# Editing an antibody against an acyl carrier protein

The target is an acyl carrier protein from Bacteroidales, a member of the family that shuttles growing acyl chains between enzymes.

Target sequence: IFTMEINEFIEKFAEVVEVEDASALNADTKFRDLDEWSSLAGLSVITMFDEDFNVELTVAEFRQAVTVGDLYNMLEK

Starting antibody Fv: VH: EVQLQESGPSLVKPSQTLSLTCSVTGDSITSGSWNWIRKFPGNKLEYMGYIIYSGGTFYNPSLESRISITRDTSKNQYYLQLNSVTTEDTATYFCARDGSLTLGGYWGQGTTLTVSS VL: QAVVTQESALTTSPGETVTLTCRSSTGAVANRYVANWVQEKPDHLFTGLIGGTSNRLPGVPARFSGSLIGDKAALTITGAQTEDEAIYFCALLSEDDYVFGGGTKLTVL

The predicted pose of the binder on its target:
């Protein structure tokens, strides 16, 4: 998983958050600004880290992330 | 398995600063998030704040002007500092580690602090 | 800041099913929060039971389950045992809120 490309991560992120236009996402996207974003989407992202990447991400740690790139970097925390 | 142990004084005078240590074994504090929680007489719990693996912190707004949470990763310890205590800060103080989607999945045994003249 | 409300006390008997609830002043729990449930036994022994609203933590007996009922979170003990006599706190967790309820004292007679 440490060799995953950011574009692959973005694709999975978009699927989990149910983003309509995934092509607009990039590392600099502030994910809380997305129209699809809710606290439930955040919980789904935390679940994705555990189930798909075997990374334990707490709500406290998630809270510190601002961009999709920040989340991607947390795969190697 | 993670184990947490609080240590510090049992008695502090009003206006002084409380300093507590949480010693962690079985996991590295450079992974995950690490909390302070206190329980008042009368069974009320208050979430105080956290420090995460990167050193980022959060403090309960009710305590913001008085609280500081720090760490020493070489000792695998994190710390609570609470300034200008009053008798209302008399409580049992707990350190705790979060899991995914859990607040305080693993708790220490607590240390009781009395603030009294 | 949310006010989180729990029953102050409940009484049950061994073998009975009992449900504890947890309500937020800010609206339906399901819309904003995960619920956490912790058990306190004498001498400040805190044990996490449920995280993520319904996920039982490792080592927690299967009789404990977490769910949503209406606008509240719920902890259900199916077939209560005398050792379940304890104080049960819920905590509602979101990016913005880390708030404990007042606790429910469960008596098992």
């Amino acid at each position: 998983i440490f060799t995953m490309e950011i574009n692959e991560f973005i694709e999975k992120f978009a699927e989990v958050v149910e983003v309509e236009d995934a092509s607009a996402l990039n590392a600099d996207t502030k994910f809380r600004d997305l129209d699809e974003w809710s606290s439930l989407a955040g919980l789904s992202v935390i679940t994705m880290f555990d189930e798909d990447f075997n990374v334990e991400l707490t709500v406290a740690e998630f809270r510190q992330a601002v961009t999709v790139g920040d989340l991607y970097n947390m795969l190697e925390k | 398995e993670v184990q947490l142990q609080e240590s510090g004084p049992s008695l502090v005078k009003p206006s002084q600063t409380l300093s507590l240590t949480c010693s962690v074994t079985g996991d590295s504090i450079t992974s995950g998030s690490w909390n302070w929680i206190r329980k008042f007489p009368g069974n009320k719990l208050e979430y105080m704040g956290y420090i995460i693996y990167s050193g980022g912190t959060f403090y309960n707004p009710s305590l913001e002007s008085r609280i500081s949470i720090t760490r020493d990763t070489s000792k695998n310890q994190y710390y609570l500092q609470l300034n200008s205590v009053t008798t209302e800060d008399t409580a049992t103080y707990f350190c705790a580690r979060d899991g995914s989607l859990t607040l305080g999945g693993y708790w220490g045994q607590g240390t009781t602090l009395t603030v009294s003249s | 800041q949310a006010v989180v409300t729990q029953e102050s006390a409940l009484t049950t008997s061994p073998g009975e099913t009992v449900t504890l609830t947890c309500r937020s002043s800010t609206g339906a729990v399901a819309n904003r929060y995960v619920a956490n449930w912790v058990q306190e036994k004498p001498d400040h022994l805190f044990t996490g039971l449920i995280g993520g609203t319904s996920n039982r933590l490792p080592g927690v007996p299967a009789r404990f389950s977490g769910s949503l009922i209406g606008d509240k979170a719920a902890l259900t003990i199916t077939g209560a045992q005398t050792e379940d006599e304890a104080i049960y706190f819920c905590a509602l967790l979101s990016e913005d809120d880390y708030v404990f309820g007042g606790g429910t004292k469960l008596t098992v007679l």

The site centres on the target's helix from Val59 to Gln64 and the loop leading into it, with Leu43 and Ile46 on a neighbouring helix. Antibody residues always carry VH or VL, and all others belong to the target. Numbering is sequential along each chain.

Every structure and binding effect here is computed, not measured. Each design makes one edit to the best so far, the incumbent.

## VL Tyr98Thr

Q: Will the target be bound less tightly after VL Tyr98Thr?

A: No, more tightly, by prediction. This CDR-L3 tyrosine hydrogen-bonds to the Ala60 backbone and leans on Arg63. Threonine hydrogen-bonds to Arg63 instead, joined by the backbones of VL Ser94 and VL Asp97, so a smaller residue may let the loop settle around the arginine. VH Phe58 loses its hold on Arg63, and VH Ser33 replaces VH Gly32 in bonding to Glu61. This design becomes the incumbent.

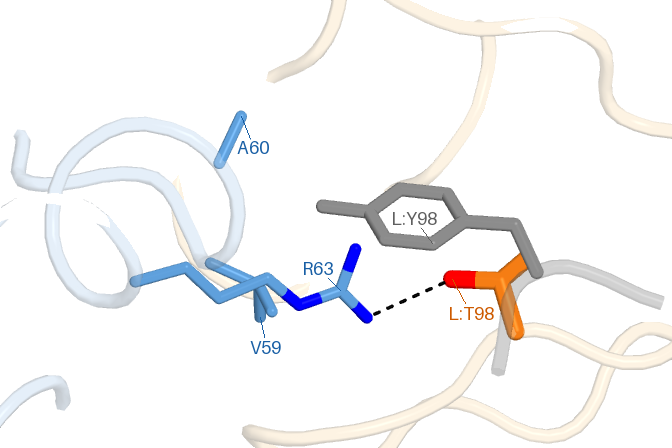
VL Tyr98Thr beside Val59, Ala60 and Arg63, with the old side chain gray, the new one orange and target residues blue. Here and below, any dashes link polar atoms that lie close in one sampled model; some don't hold up in repeat predictions, and the text doesn't count them.

## VL Tyr33Lys

Q: What would you expect VL Tyr33Lys to do to binding?

A: Probably weaken it greatly, the prediction says. The CDR-L1 tyrosine only grazes Leu43, yet with lysine the complex cannot be modelled reliably. So faint a contact does not explain the loss. Perhaps the ring supports the antibody's own loops.

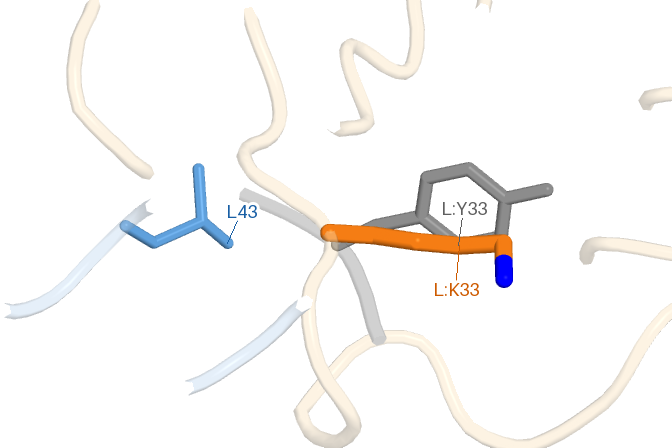
VL Tyr33Lys near Leu43, overlaid on the incumbent's pose.

## VH Leu101Ser

Q: Gain, loss or no change from VH Leu101Ser?

A: A large predicted loss. This CDR-H3 leucine rests against Ile46, and the serine design finds no dependable binding position. A short, polar side chain is probably poor cover for that hydrophobic patch.

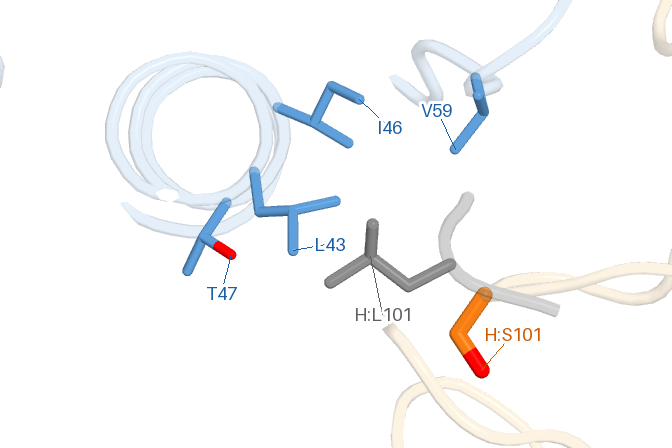
VH Leu101Ser placed on the incumbent's pose, with Leu43, Ile46, Thr47 and Val59.

## VH Gly105Leu

Q: Is VH Gly105Leu a gain, a loss or neutral for binding?

A: A computed gain. Neither residue at this CDR-H3 position makes lasting contact with the target, while the VH Ser100 backbone bond to Glu56 and the VL Leu93 contact with Val59 disappear. The contacts leave the gain unexplained, though replacing a flexible glycine might steady the loop. The edit joins VL Tyr98Thr in the incumbent.

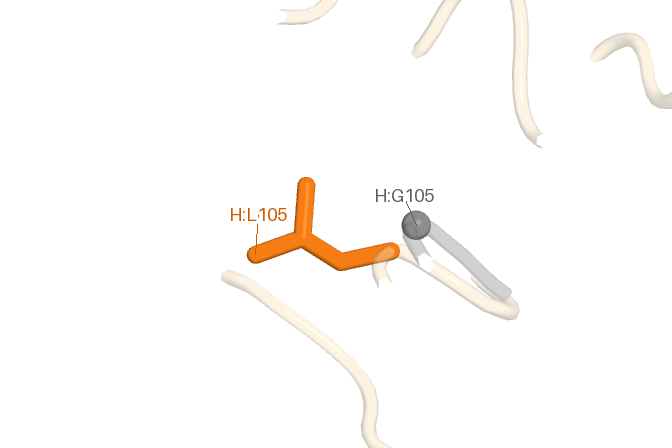
VH Gly105Leu, with no target residue near enough to draw.

## VH Ser33Thr

Q: Does VH Ser33Thr loosen the hold on the target?

A: No, predicted binding is about equal. Threonine preserves the CDR-H1 serine's hydrogen bonds to Thr58 and Glu61, suggesting that their shared hydroxyl is what matters. It adds contact with Ala60 and a backbone bond to Glu61, but VL Arg32 loses a bond to Ser39. The incumbent keeps serine.

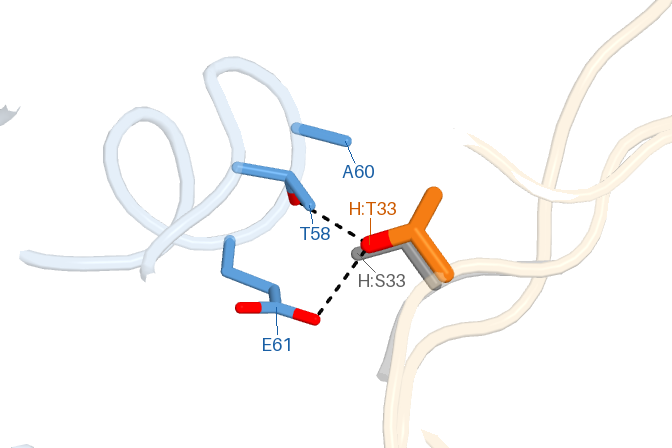
VH Ser33Thr with Thr58, Ala60 and Glu61.

## VH Phe58Ile

Q: What, if anything, should VH Phe58Ile do to binding?

A: Probably nothing, as modelled. The CDR-H2 phenylalanine just brushes Gln64, whereas isoleucine sits against both Arg63 and Gln64. VH Tyr50 loses its hydrogen bond to Gln64, which may cancel the closer fit. The edit is not kept.

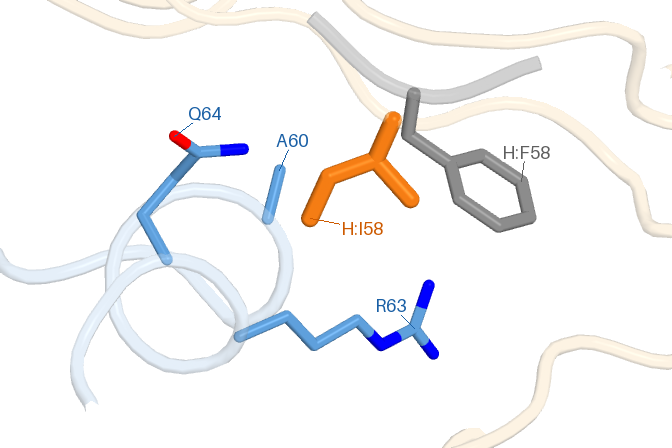
VH Phe58Ile with Ala60, Arg63 and Gln64.

## VH Leu101Arg

Q: Gain, loss or no change from VH Leu101Arg?

A: A predicted loss. Arginine still reaches Ile46, and VL gains contacts with Leu43 and Val59 while losing hydrogen bonds to Ser39 and Trp37. Arginine's long carbon stem may partly stand in for leucine, as serine cannot, but its charge seems ill suited to the patch.

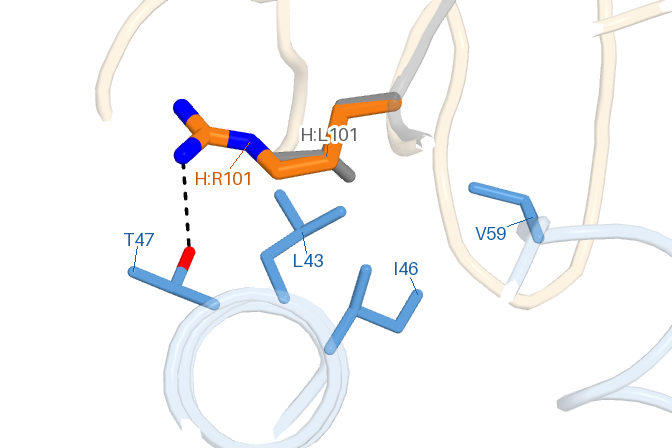
VH Leu101Arg among Leu43, Ile46, Thr47 and Val59.

## VH Tyr53Asp

Q: How would you label VH Tyr53Asp: gain, loss or neutral?

A: A loss in computed binding. The CDR-H2 tyrosine lies against Glu61 and Lys77. Aspartate gives up Lys77 and puts a negative charge beside Glu61, probably repelling it. The hydrogen bond to Glu61 shifts from VH Ser33 to the VH Gly32 backbone, and VH Tyr50 loses its bond to Gln64.

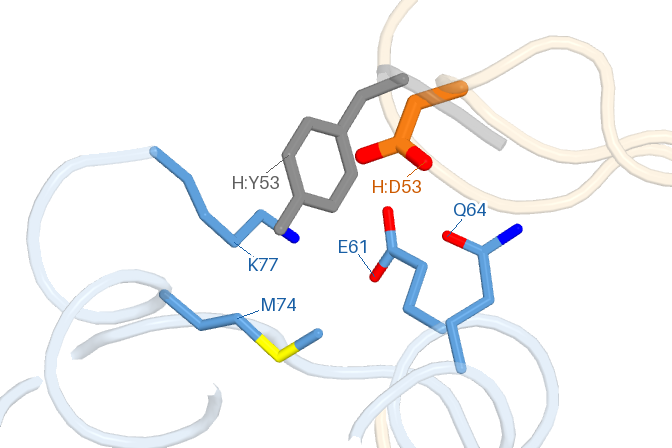
VH Tyr53Asp with Glu61, Gln64, Met74 and Lys77.

## VH Leu101Gly

Q: Will the target be held less tightly after VH Leu101Gly?

A: Yes, far less tightly, by prediction. Where leucine meets Ile46 firmly, glycine only skims the surface. The VH Arg97 salt bridge to Glu56 and the VH Ser33 bond to Glu61 also vanish, so leucine's bulk may help seat neighbouring parts of the interface.

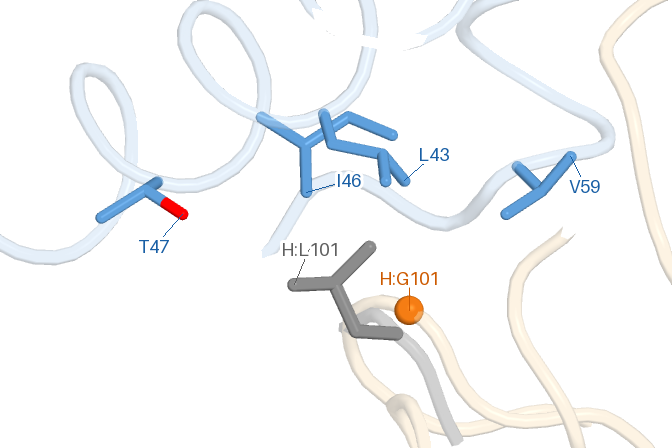
VH Leu101Gly with Leu43, Ile46, Thr47 and Val59.

## VL Tyr33His

Q: What effect would you expect from VL Tyr33His?

A: Probably none, since computed binding holds about level. Histidine grazes Leu43 as tyrosine does, while VL Arg32 gains contact with Ser39 and VL Glu95 loses it with Gly42. Set beside lysine, this suggests the position prefers a largely uncharged ring. Tyrosine stays.

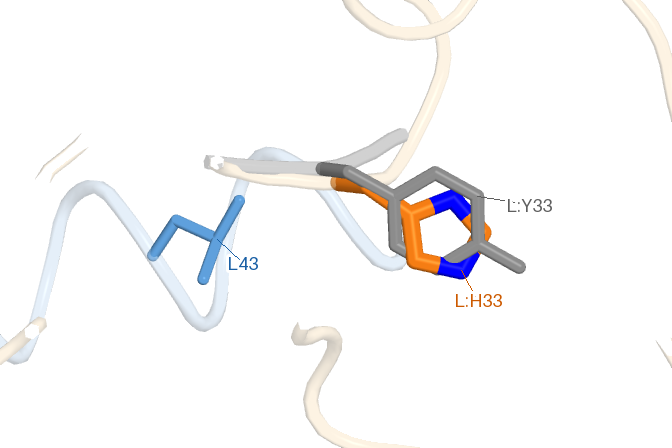
VL Tyr33His beside Leu43.

## VH Ser100Thr

Q: Gain, loss or no change from VH Ser100Thr?

A: No real change is predicted. The CDR-H3 serine hydrogen-bonds to the Leu57 backbone, whereas threonine makes only glancing contacts there and nearby. That bond appears dispensable, but the incumbent stands.

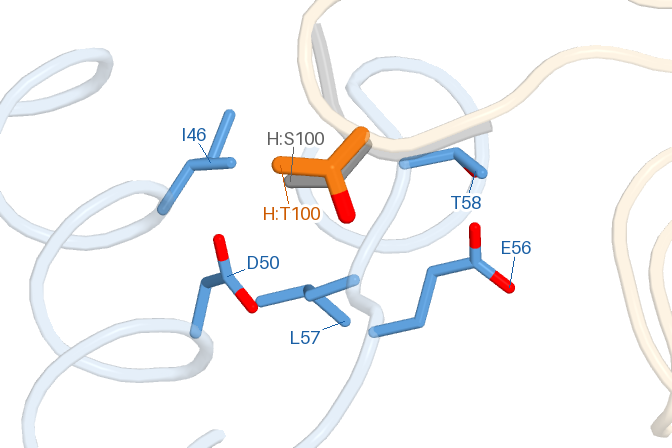
VH Ser100Thr with Ile46, Asp50, Glu56, Leu57 and Thr58.

## VL Thr98Glu

Q: Does VL Thr98Glu count as a gain, a loss or neutral?

A: Neutral, as computed. The hydrogen bond to Arg63 becomes a salt bridge and VL Leu93 regains Val59, but the VL Asp97 backbone releases Arg63. The charge pair may merely replace what it displaces, and burying charges costs favorable contact with water. Threonine stays.

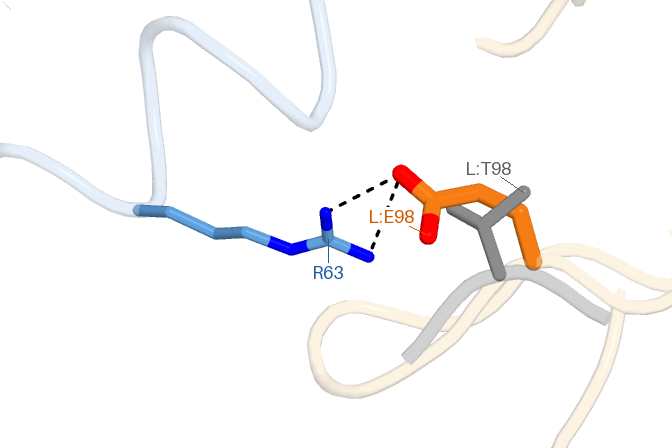
VL Thr98Glu beside Arg63.

## VL Glu95Met

Q: Will binding be looser after VL Glu95Met?

A: No, it is predicted to be about as tight. This CDR-L3 glutamate forms a salt bridge with the target's Arg32, hydrogen-bonds to Trp37 and lies against Ser39, Gly42 and Phe62. Methionine exchanges those polar links for hydrophobic contact with Leu43 and Val59, apparently an even trade. The edit is set aside.

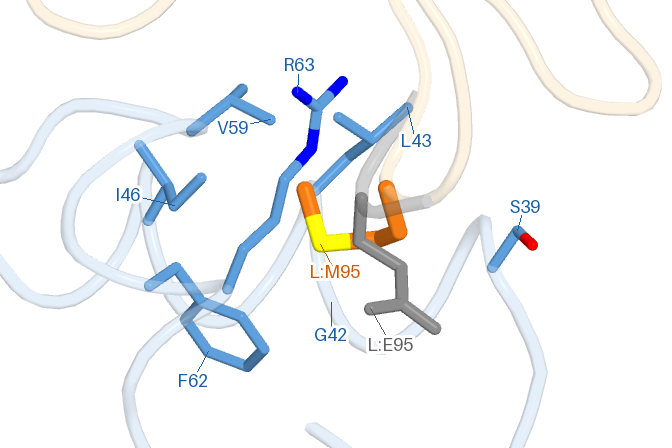
VL Glu95Met with Ser39, Gly42, Leu43, Val59 and Phe62.

## VH Asp98Val

Q: What is VH Asp98Val likely to do to binding?

A: Probably weaken it, according to the prediction. The CDR-H3 aspartate has only faint contact with Glu56 and Thr58. Valine presses closer to Thr58, but hydrogen bonds to Gln64, Ser39 and Trp37 disappear elsewhere. The aspartate may matter mainly for the loop's shape.

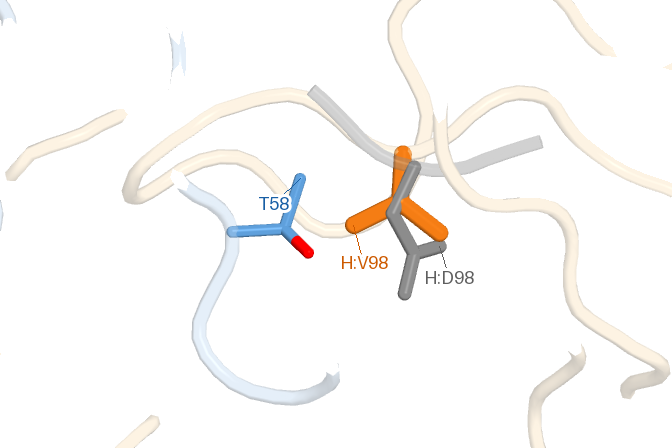
VH Asp98Val beside Thr58.

## VH Arg97Trp

Q: Gain, loss or no change from VH Arg97Trp?

A: A large computed loss. This CDR-H3 arginine pairs with the negative charge of Glu56. Tryptophan cannot, and it finds no stable contact of its own. VH Ser33 also loses Thr58 and Glu61, suggesting that the disruption spreads beyond the salt bridge.

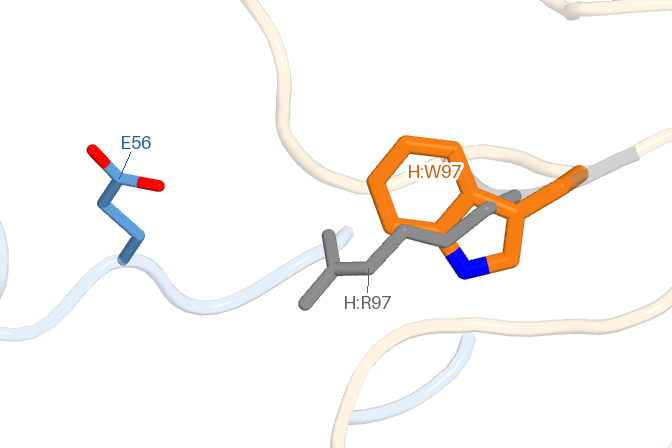
VH Arg97Trp beside Glu56.

## VH Asp98Asn

Q: Which label fits VH Asp98Asn: gain, loss or neutral?

A: Loss, and a large one by prediction. Aspartate hardly meets Glu56 and Thr58, yet its similarly sized amide yields no trustworthy complex. Together with valine, this hints that the negative charge matters, though the contacts do not show why.

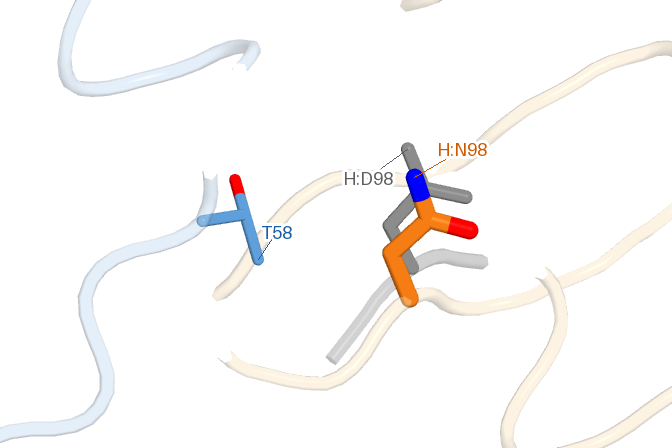
VH Asp98Asn near Thr58.

## VL Asn31Ser

Q: Will the target be bound less tightly after VL Asn31Ser?

A: No, about equally tightly, as modelled. Both small polar residues at this CDR-L1 position merely brush Leu40, so there seems little to win or lose. The incumbent keeps asparagine.

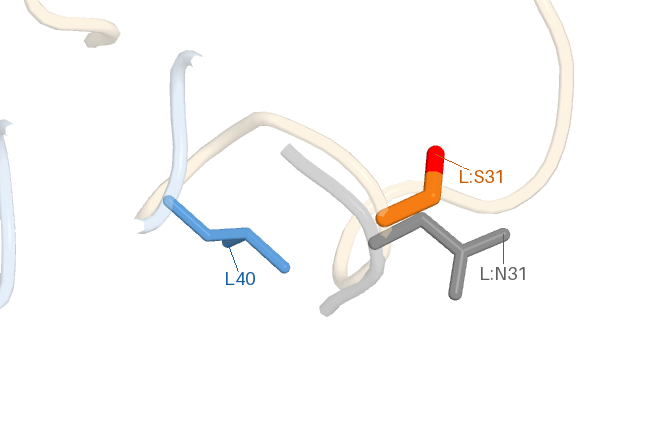
VL Asn31Ser beside Leu40.

## VL Glu95Gln

Q: What would you expect VL Glu95Gln to do to binding?

A: Probably strengthen it, the prediction says. Glutamine gives up the links to the target's Arg32 and Trp37 but hydrogen-bonds to the backbone of Ser38, Ser39, Ala41 and Gly42, where a loop turns into a helix. It keeps glutamate's other contacts, and the VL Asn31 backbone replaces VL Arg32 in bonding to Ser39. An amide both donates and accepts hydrogen bonds, which may suit this backbone better than glutamate or methionine does. The edit is kept.

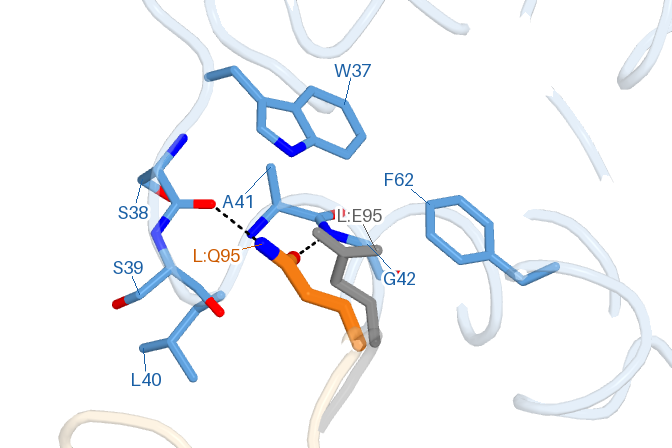
VL Glu95Gln with the stretch from Trp37 to Gly42, and Phe62.

## What this target wants

The best design combines VL Tyr98Thr/VH Gly105Leu/VL Glu95Gln. It is predicted to bind far better than the start, with a confidently modelled interface.

Final sequence: VH: EVQLQESGPSLVKPSQTLSLTCSVTGDSITSGSWNWIRKFPGNKLEYMGYIIYSGGTFYNPSLESRISITRDTSKNQYYLQLNSVTTEDTATYFCARDGSLTLGLYWGQGTTLTVSS VL: QAVVTQESALTTSPGETVTLTCRSSTGAVANRYVANWVQEKPDHLFTGLIGGTSNRLPGVPARFSGSLIGDKAALTITGAQTEDEAIYFCALLSQDDTVFGGGTKLTVL

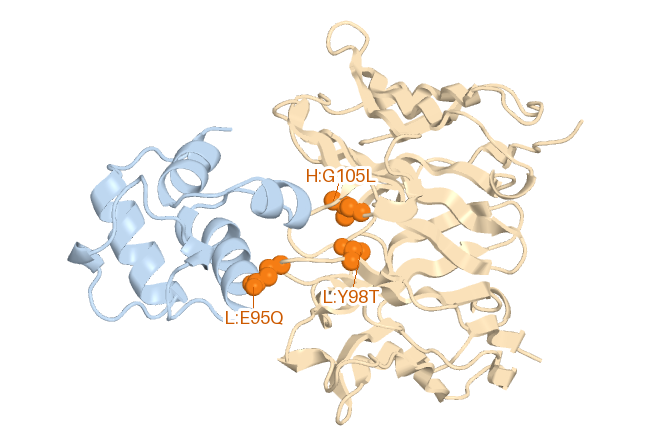
The final complex, with the target pale blue, the binder pale orange and side chains that differ from the start as orange spheres.

In CDR-L3, the predictions favor polar residues that fit: VL Gln95 against the backbone around Ser39, and something smaller than tyrosine, such as VL Thr98, facing Arg63. In the other chain they favor hydrophobic VH Leu101 on Ile46, positive VH Arg97 opposite Glu56, a hydroxyl at VH Ser33 for Thr58 and Glu61, and the VH Tyr53 ring over Glu61 and Lys77. VH Tyr50 and VH Ile52 also carry the interface around Ala60 and Gln64, though neither is varied.

Some residues matter despite little target contact: the predictions prefer VH Leu105 to glycine, the acid of VH Asp98, and a ring at VL Tyr33. They argue against shrinking or charging VH Leu101, replacing VH Tyr53 with an acid beside Glu61, or breaking the Glu56 salt bridge. Extra contact alone is no assurance of better predicted binding.